Edits to a minibinder against a Curtobacterium BON domain protein

The target was a BON domain-containing protein from an unclassified Curtobacterium.

Target sequence: MTDTHLQSLALAGVVASGLPNPLPASSARYTVPAVFNRRPEPMEAQAIVTSSVRNAMATAGYPEVTLEIADRRLLIGHTSLEELEQGLAEEIATVVDEISRNVAVEKQRRIDVAQGEAEDRDARAKEVTRAAERISFTPRGRA

Starting binder: MKAYRYDDYILIEYKGKRLRLKASKDNGQIFKHPDVEINGKKFEIEIDYNENGRKSVYIWLEYDDGYSILYRSKPLKSLEEAFEFIDKVLDELQ

This is the structural model for those sequences.
């Protein structure tokens, strides 16, 4: 009954305590840490930091922005609070949401394959058991 | 809230239970206790501790199905305020 697979990964907000203090001039770039609603799973973490995500970010207009993961944090490098507010935050949220959905689909596919293999093994084991049960050791010359 | 210890941890006492939040290997600014269990509920507690800046507290209530609920503080001025936030959230979740 319990659905163990379905909470979407999302960012809950910027971690203000992790910003430079004092904040650099408006033209400067810095790292902005954000916090996830839960710990990314390994497949999610790997997907976020791939070159395809970096290329998609560059195509969206953010060629210098970097993404790194530290446990429950996304470290958004070479950006600014202003850039995030003006569009980058929405872009990152979209990428994370797409990754969350794609990983969920891939995990379900792997479960379905593994279950099919287990069912095949069980069916073969049952056939072997039935075949063994048909073997009778009867001496020649029965009455 | 108790004073800091030599071993780079923050000590919190909650209803007689002592919680030792240890500095993260990846970020010495983050002190965390990943496996707190109180009255059958499982938590992860983190304090983002910046000596010269504000502190932030994150408490994840974790369920067996993998669902998590995050309770996060506004930026705080002191570790005593962090303790008060943790105490309040844990009390409300009893």
């Amino acid at each position: 009954m319990t659905d163990t697979h379905l909470q979407s990964l999302a960012l809950a907000g910027v971690v203000a305590s992790g910003l430079p203090n004092p904040l650099p001039a408006s033209s400067a770039r810095y790292t902005v840490p954000a916090v996830f609603n839960r710990r990314p799973e390994p497949m999610e973490a790997q997907a976020i930091v791939t070159s395809s995500v970096r290329n998609a970010m560059a195509t969206a207009g953010y060629p210098e922005v970097t993404l790194e993961i530290a446990d429950r944090r996304l470290l958004i490098g070479h950006t600014s609070l202003e850039e995030l507010e003006q569009g980058l935050a929405e872009e990152i949220a979209t990428v994370v949401d797409e990754i969350s959905r794609n990983v969920a689909v891939e995990k379900q596919r792997r479960i379905d394959v593994a279950q099919g293999e287990a069912e095949d093994r069980d069916a073969r084991a049952k056939e072997v058991t039935r075949a063994a049960e048909r073997i009778s050791f009867t001496p020649r010359g029965r009455a | 809230m108790k004073a800091y210890r030599y071993d780079d941890y923050i000590l919190i006492e909650y209803k007689g239970k002592r919680l030792r939040l240890k500095a993260s290997k990846d970020n010495g600014q983050i002190f965390k206790h990943p496996d707190v269990e109180i009255n059958g509920k499982k938590f992860e507690i983190e304090i983002d501790y910046n000596e010269n800046g504000r502190k932030s507290v994150y408490i994840w209530l974790e369920y067996d199905d993998g669902y998590s609920i995050l309770y996060r503080s506004k930026p705080l001025k002191s570790l005593e305020e962090a303790f008060e936030f943790i105490d309040k959230v844990l009390d409300e979740l009893q």

Nothing was measured: all structures and effects on binding are computed predictions.

Round 1. The binder edits were Arg54 to Glu and Lys55 to Ala. Both old strand residues only grazed target Ser17. The predicted effect was favorable for binding, and this variant became the template. Glu54 hydrogen-bonded to target Asn21, while Ala55 still grazed Ser17. Binder Glu46 gained a salt bridge to target Arg72, and binder Lys32 lost one to target Asp71. A carboxylate accepting a bond from the asparagine amide may have helped, though neither edit was tried alone.

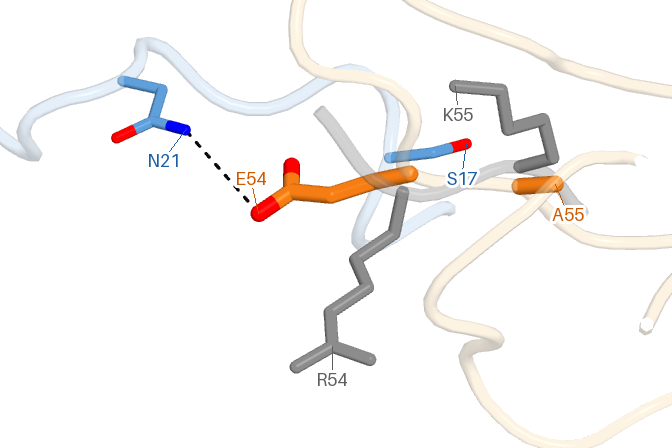
Arg54 to Glu and Lys55 to Ala near target Ser17 and Asn21, with old side chains gray, new ones orange and target residues blue. In every panel, a dashed line is a polar contact in that particular model; the description keeps to bonds found in a majority of the models.

Round 2. Binder Glu46 went to Lys and Leu70 to Ala. Glu46, on a strand, had salt-bridged target Arg72 and Arg73, close to Asp71; Leu70 had no stable contact. Introducing the pair was predicted to lower binding sharply, and the template stayed. No reliable pose emerged. Lysine facing two arginines probably replaced attraction with repulsion, though shortening Leu70 could also have hurt the fold.

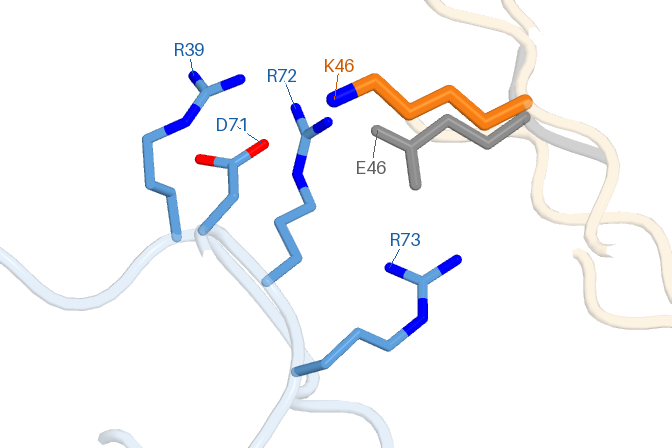
Glu46 to Lys, overlaid on the template's pose, with target Arg39, Asp71, Arg72 and Arg73.

Round 3. Binder Asn50 went to Gln and Arg72 to Phe. These strand residues had hydrogen-bonded to the backbone of target Ser17 and Ala12, respectively. The variant was dropped, as it was predicted to bind worse. The pose shifted: Gln50 merely packed against Ser17, Phe72 made no lasting contact, and binder Ile30 left target Arg73. Losing both backbone bonds may have outweighed new bonds from binder Asp48 to Ser17.

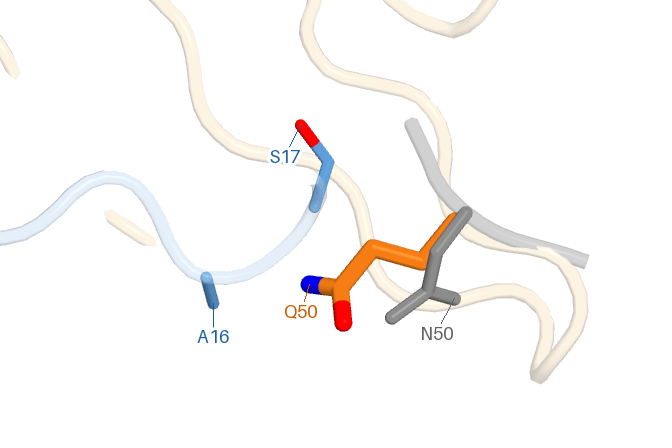
Asn50 to Gln near target Ala16 and Ser17, with the old binder overlaid on the new pose.

Round 4. Binder Ala55 went to Pro and Glu62 to Ala. Ala55 had brushed target Ser17, and Glu62 had no stable contact in the template. Predicted binding dropped steeply, so neither edit was kept. The complex could not be placed with confidence. Lost contacts did not explain this, but proline lacks a backbone NH and may have disrupted its strand.

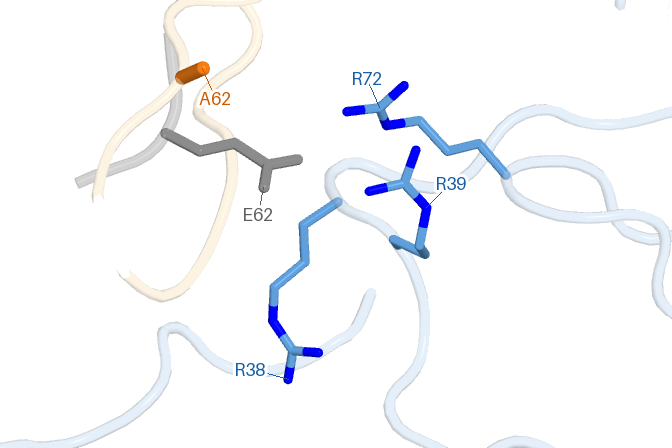
Glu62 to Ala, overlaid on the template's pose, with target Arg38, Arg39 and Arg72.

Round 5. Binder Gln29 went to His and Glu44 to Leu. Gln29, in a loop, had hydrogen-bonded to the backbone of target Ser17, and Glu44, on a strand, had salt-bridged target Arg72. The predicted effect was strongly unfavorable, and the template stood. No dependable pose was found. Leucine cannot pair with arginine's charge, a plausible cost, but the histidine may have contributed.

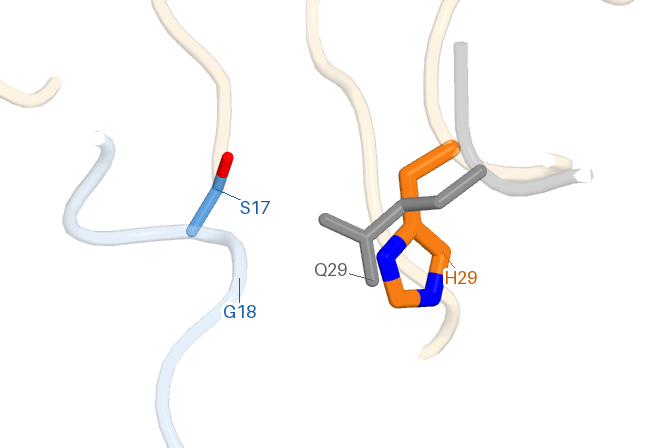
Gln29 to His near target Ser17 and Gly18.

Round 6. Binder Asp48 went to Glu and Tyr67 to His. Asp48, on a strand, had packed against target Val15 and salt-bridged Arg73; Tyr67 had no persistent contact. Introducing these edits lowered predicted binding greatly, and both were discarded. Glu48 still met Val15 and hydrogen-bonded to target Ser17, but lost the salt bridge. His67 skimmed target Leu6, Arg38 and Arg39, and binder Ser68 lost its bond to target Gln7. The longer acid may have fitted poorly beside Arg73.

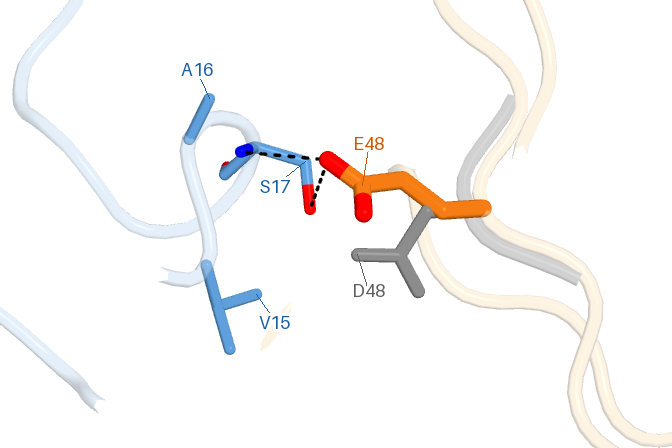
Asp48 to Glu near target Val15, Ala16 and Ser17, with the old binder overlaid on the new pose.

Round 7. Binder Glu54 went to Tyr and Asp64 to Glu. Glu54 had hydrogen-bonded to target Asn21, while Asp64, in a loop, had no stable contact. The variant offered no predicted gain or loss and was set aside. Tyr54 only brushed target Ser17 and Asn21, and Glu64 grazed target Met1. New contacts, including binder Ser56 with Ser17 and binder Tyr58 with target Val15, perhaps offset the lost bond.

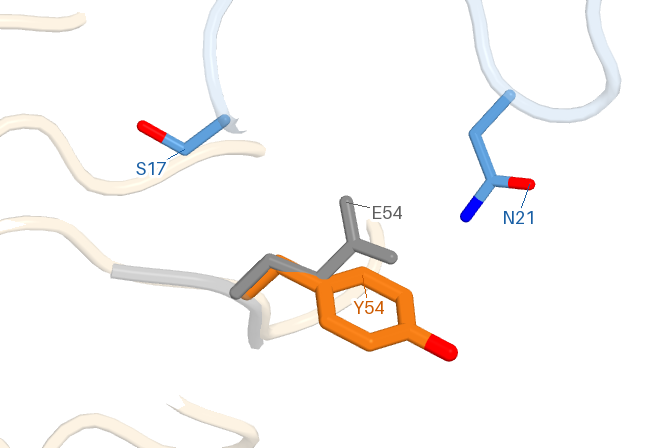
Glu54 to Tyr near target Ser17 and Asn21.

Round 8. Binder Ser68 went to Lys and Arg72 to Tyr. On the same strand, Ser68 had hydrogen-bonded to target Gln7, and Arg72 to the backbone of target Ala12. Predicted binding stayed level, and the template was unchanged. Lys68 packed against Gln7, Tyr72 kept the Ala12 bond, and binder Trp60 gained packing on target Asn37. Tyrosine's hydroxyl, which phenylalanine lacks, probably stood in as the hydrogen-bond donor.

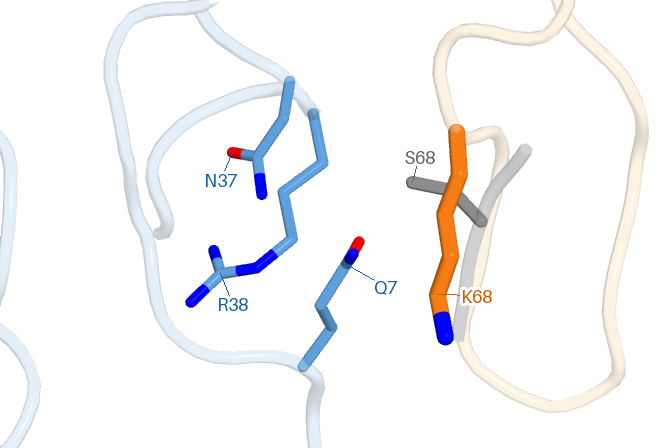
Ser68 to Lys near target Gln7, Asn37 and Arg38.

Round 9. Binder Glu46 went to Pro and Glu62 to Asp. Glu46 had paired with target Arg72 and Arg73; Glu62 had no lasting contact. The predicted effect was very unfavorable, and the pair was rejected. The pose was uncertain. Proline removed the charge and probably distorted the strand too, making it a likelier cause than the conservative edit at 62.

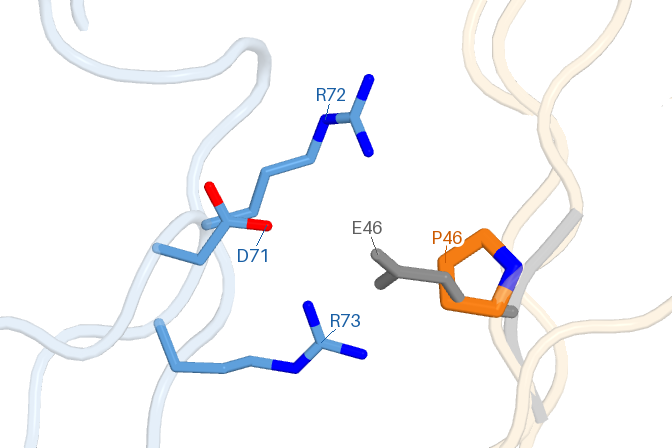
Glu46 to Pro, overlaid on the template's pose, with target Asp71, Arg72 and Arg73.

Round 10. Binder Ser68 went to Gly and Arg72 to Lys. The old residues had hydrogen-bonded to target Gln7 and the backbone of target Ala12, respectively. Introducing both was predicted to raise binding, and this variant became the template. Lys72 kept the backbone bond and also packed against Ala12, while Gly68 lightly touched target Leu6, Asn37 and Arg38. Binder Trp60 gained packing on Asn37, and binder Tyr63 on Leu6. The smaller side chains may have allowed a closer fit, though their shares could not be separated.

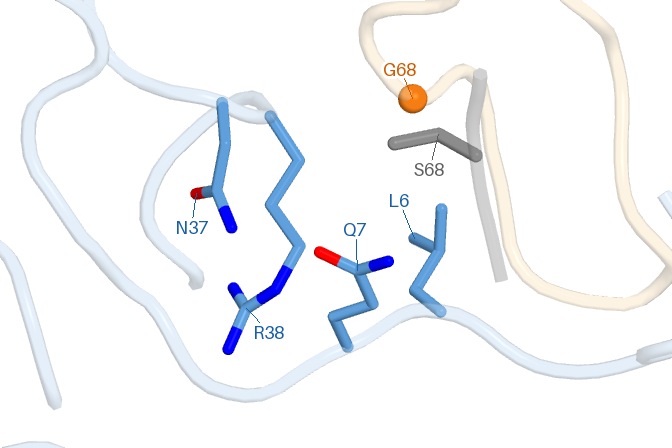
Ser68 to Gly near target Leu6, Gln7, Asn37 and Arg38.

Round 11. Binder Ser56 went to Asn and Gly68 back to Ser. Ser56, on a strand, had grazed target Ser17, and Gly68 had skimmed target Leu6, Asn37 and Arg38. The variant was predicted to bind about equally and was not adopted. Asn56 packed against target Val15 and hydrogen-bonded to Ala16 and Ser17. Ser68 made only light contacts, and binder Tyr63 lost its packing on Leu6. Gains and losses may have cancelled.

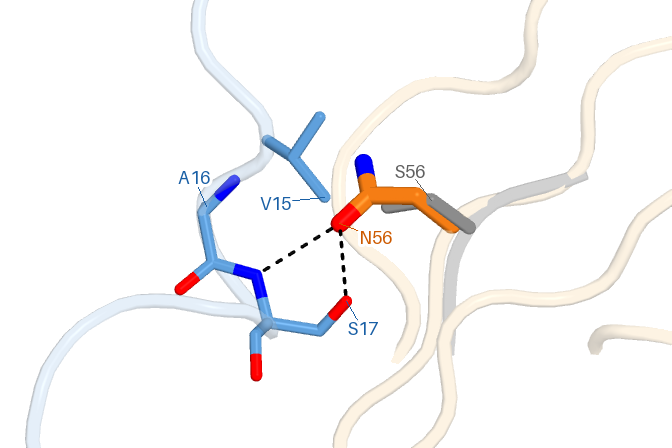
Ser56 to Asn near target Val15, Ala16 and Ser17.

Round 12. Binder Glu46 went to Val and Leu61 to Trp. Glu46 had bridged target Arg72 and Arg73, while Leu61, on the next strand, had no stable contact. Predicted binding fell sharply, and the template was retained. No credible pose resulted. Valine suits strands, so the missing charge was a likely cause, although the bulky tryptophan could have strained the fold.

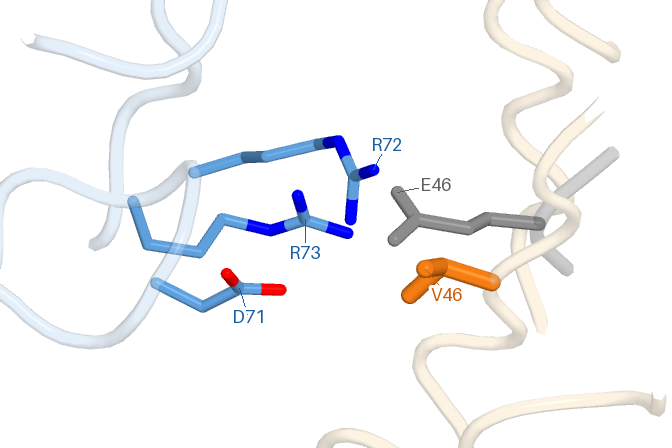
Glu46 to Val near target Asp71, Arg72 and Arg73.

Round 13. Binder Trp60 went to Leu and Tyr63 to Phe, both on one strand. Trp60 had packed against target Val35, Asn37 and Arg72, and Tyr63 against target Asp3 through Leu6. The predicted effect was strongly unfavorable, and neither edit was kept. Leu60 reached only Arg72, and Phe63 held no steady contact. Leucine seemed too small to cover the indole's footprint, and new salt bridges elsewhere apparently did not compensate.

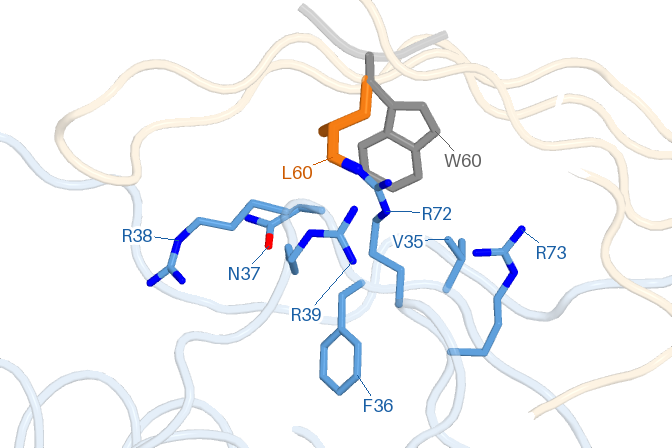
Trp60 to Leu near target Val35, Asn37 and Arg72.

Round 14. Binder Glu54 went to Lys and Tyr63 to Phe. Glu54 had packed against target Ser17 and hydrogen-bonded to Asn21; Tyr63 had covered target Asp3 through Leu6. Introducing these lowered predicted binding, so the template stayed. Lys54 only grazed Ser17, and Phe63 retained just Thr4 and Leu6. Either loss could have mattered. The milder decline than in round 13 suggested that replacing Trp60 had carried its own cost.

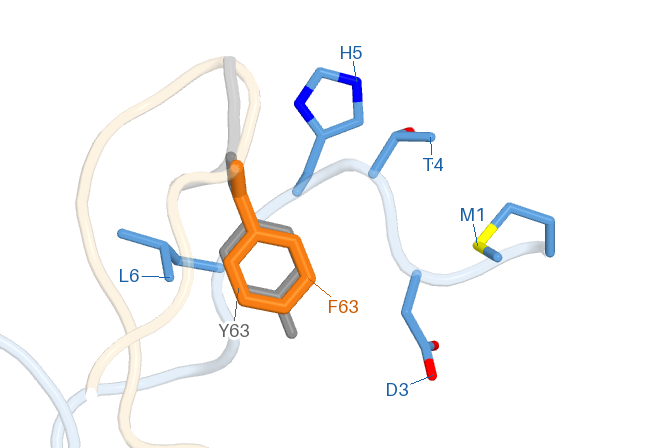
Tyr63 to Phe near target Asp3, Thr4, His5 and Leu6.

Round 15. Binder Gln29 went to Thr and Tyr49 to His. In this template, Gln29 had only brushed target Ser17 and Gly18, and Tyr49, on a strand, Ser17. The variant showed no predicted gain or loss and was left aside. Neither new residue kept a stable contact. Both positions seemed peripheral, which pointed toward Glu44 as the costlier loss in round 5.

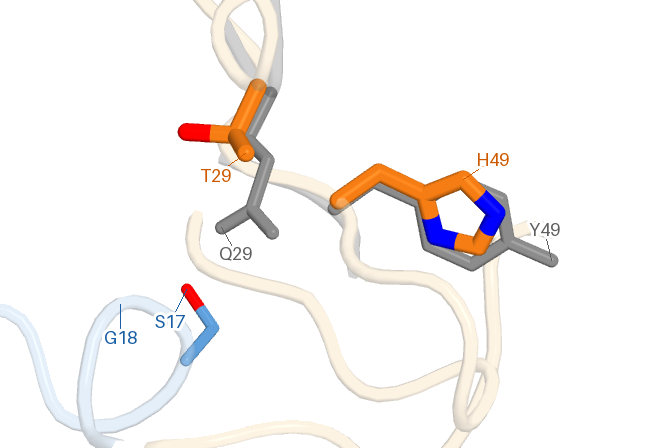
Gln29 to Thr and Tyr49 to His near target Ser17 and Gly18.

Round 16. Binder Glu46 went to Ile and Asp65 to Ala. Glu46 had salt-bridged target Arg72 and Arg73. Asp65, in a loop, had packed against target His5 and Leu6 and hydrogen-bonded to the Leu6 backbone. Predicted binding dropped steeply, and the template stood. No trustworthy pose was obtained. Removing both carboxylates probably loosened two separate anchors.

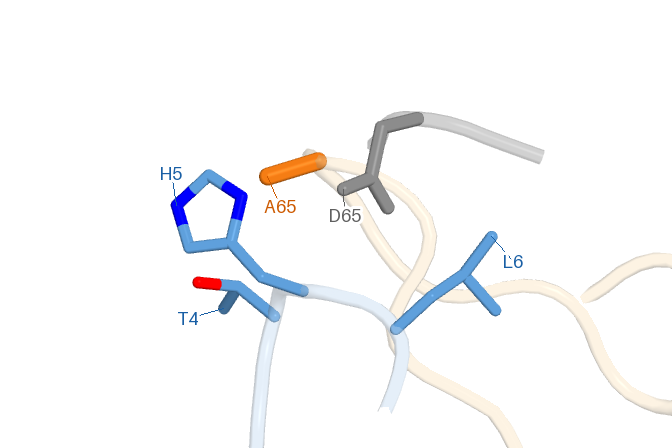
Asp65 to Ala, overlaid on the template's pose, with target Thr4, His5 and Leu6.

The best design was the round 10 template, carrying Arg54 to Glu, Lys55 to Ala, Ser68 to Gly and Arg72 to Lys. It was predicted to bind far better than the start, with a confidently modelled interface.

Final binder: MKAYRYDDYILIEYKGKRLRLKASKDNGQIFKHPDVEINGKKFEIEIDYNENGEASVYIWLEYDDGYGILYKSKPLKSLEEAFEFIDKVLDELQ

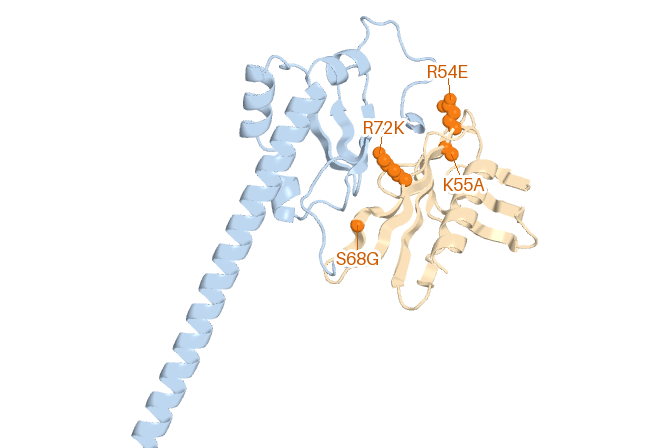
The final complex, with the target pale blue, the binder pale orange and side chains that differ from the start as orange spheres.

Edits always came in pairs, so single-position preferences remained inferences. The predictions favored acids facing target Arg72 and Arg73: binder Glu44, Glu46 and the short Asp48. Every variant replacing Glu46 lost a reliable pose, even though that acid sat near target Asp71. They also favored broad aromatic packing, with binder Trp60 against target Val35, Asn37 and Arg72, and binder Tyr63 along target Asp3 to Leu6.

Exposed target backbone appeared to want polar partners: binder Asp65 at Leu6, Asn50 at Ser17, and a donor at binder position 72, lysine in the best design, at Ala12. Binder Glu54 suited target Asn21, although a tyrosine variant was tolerated, and position 68 accepted several side chains. The predictions argued against basic or nonpolar residues in the acidic patch, proline within strands, shrinking Trp60 and removing the hydroxyl of Tyr63.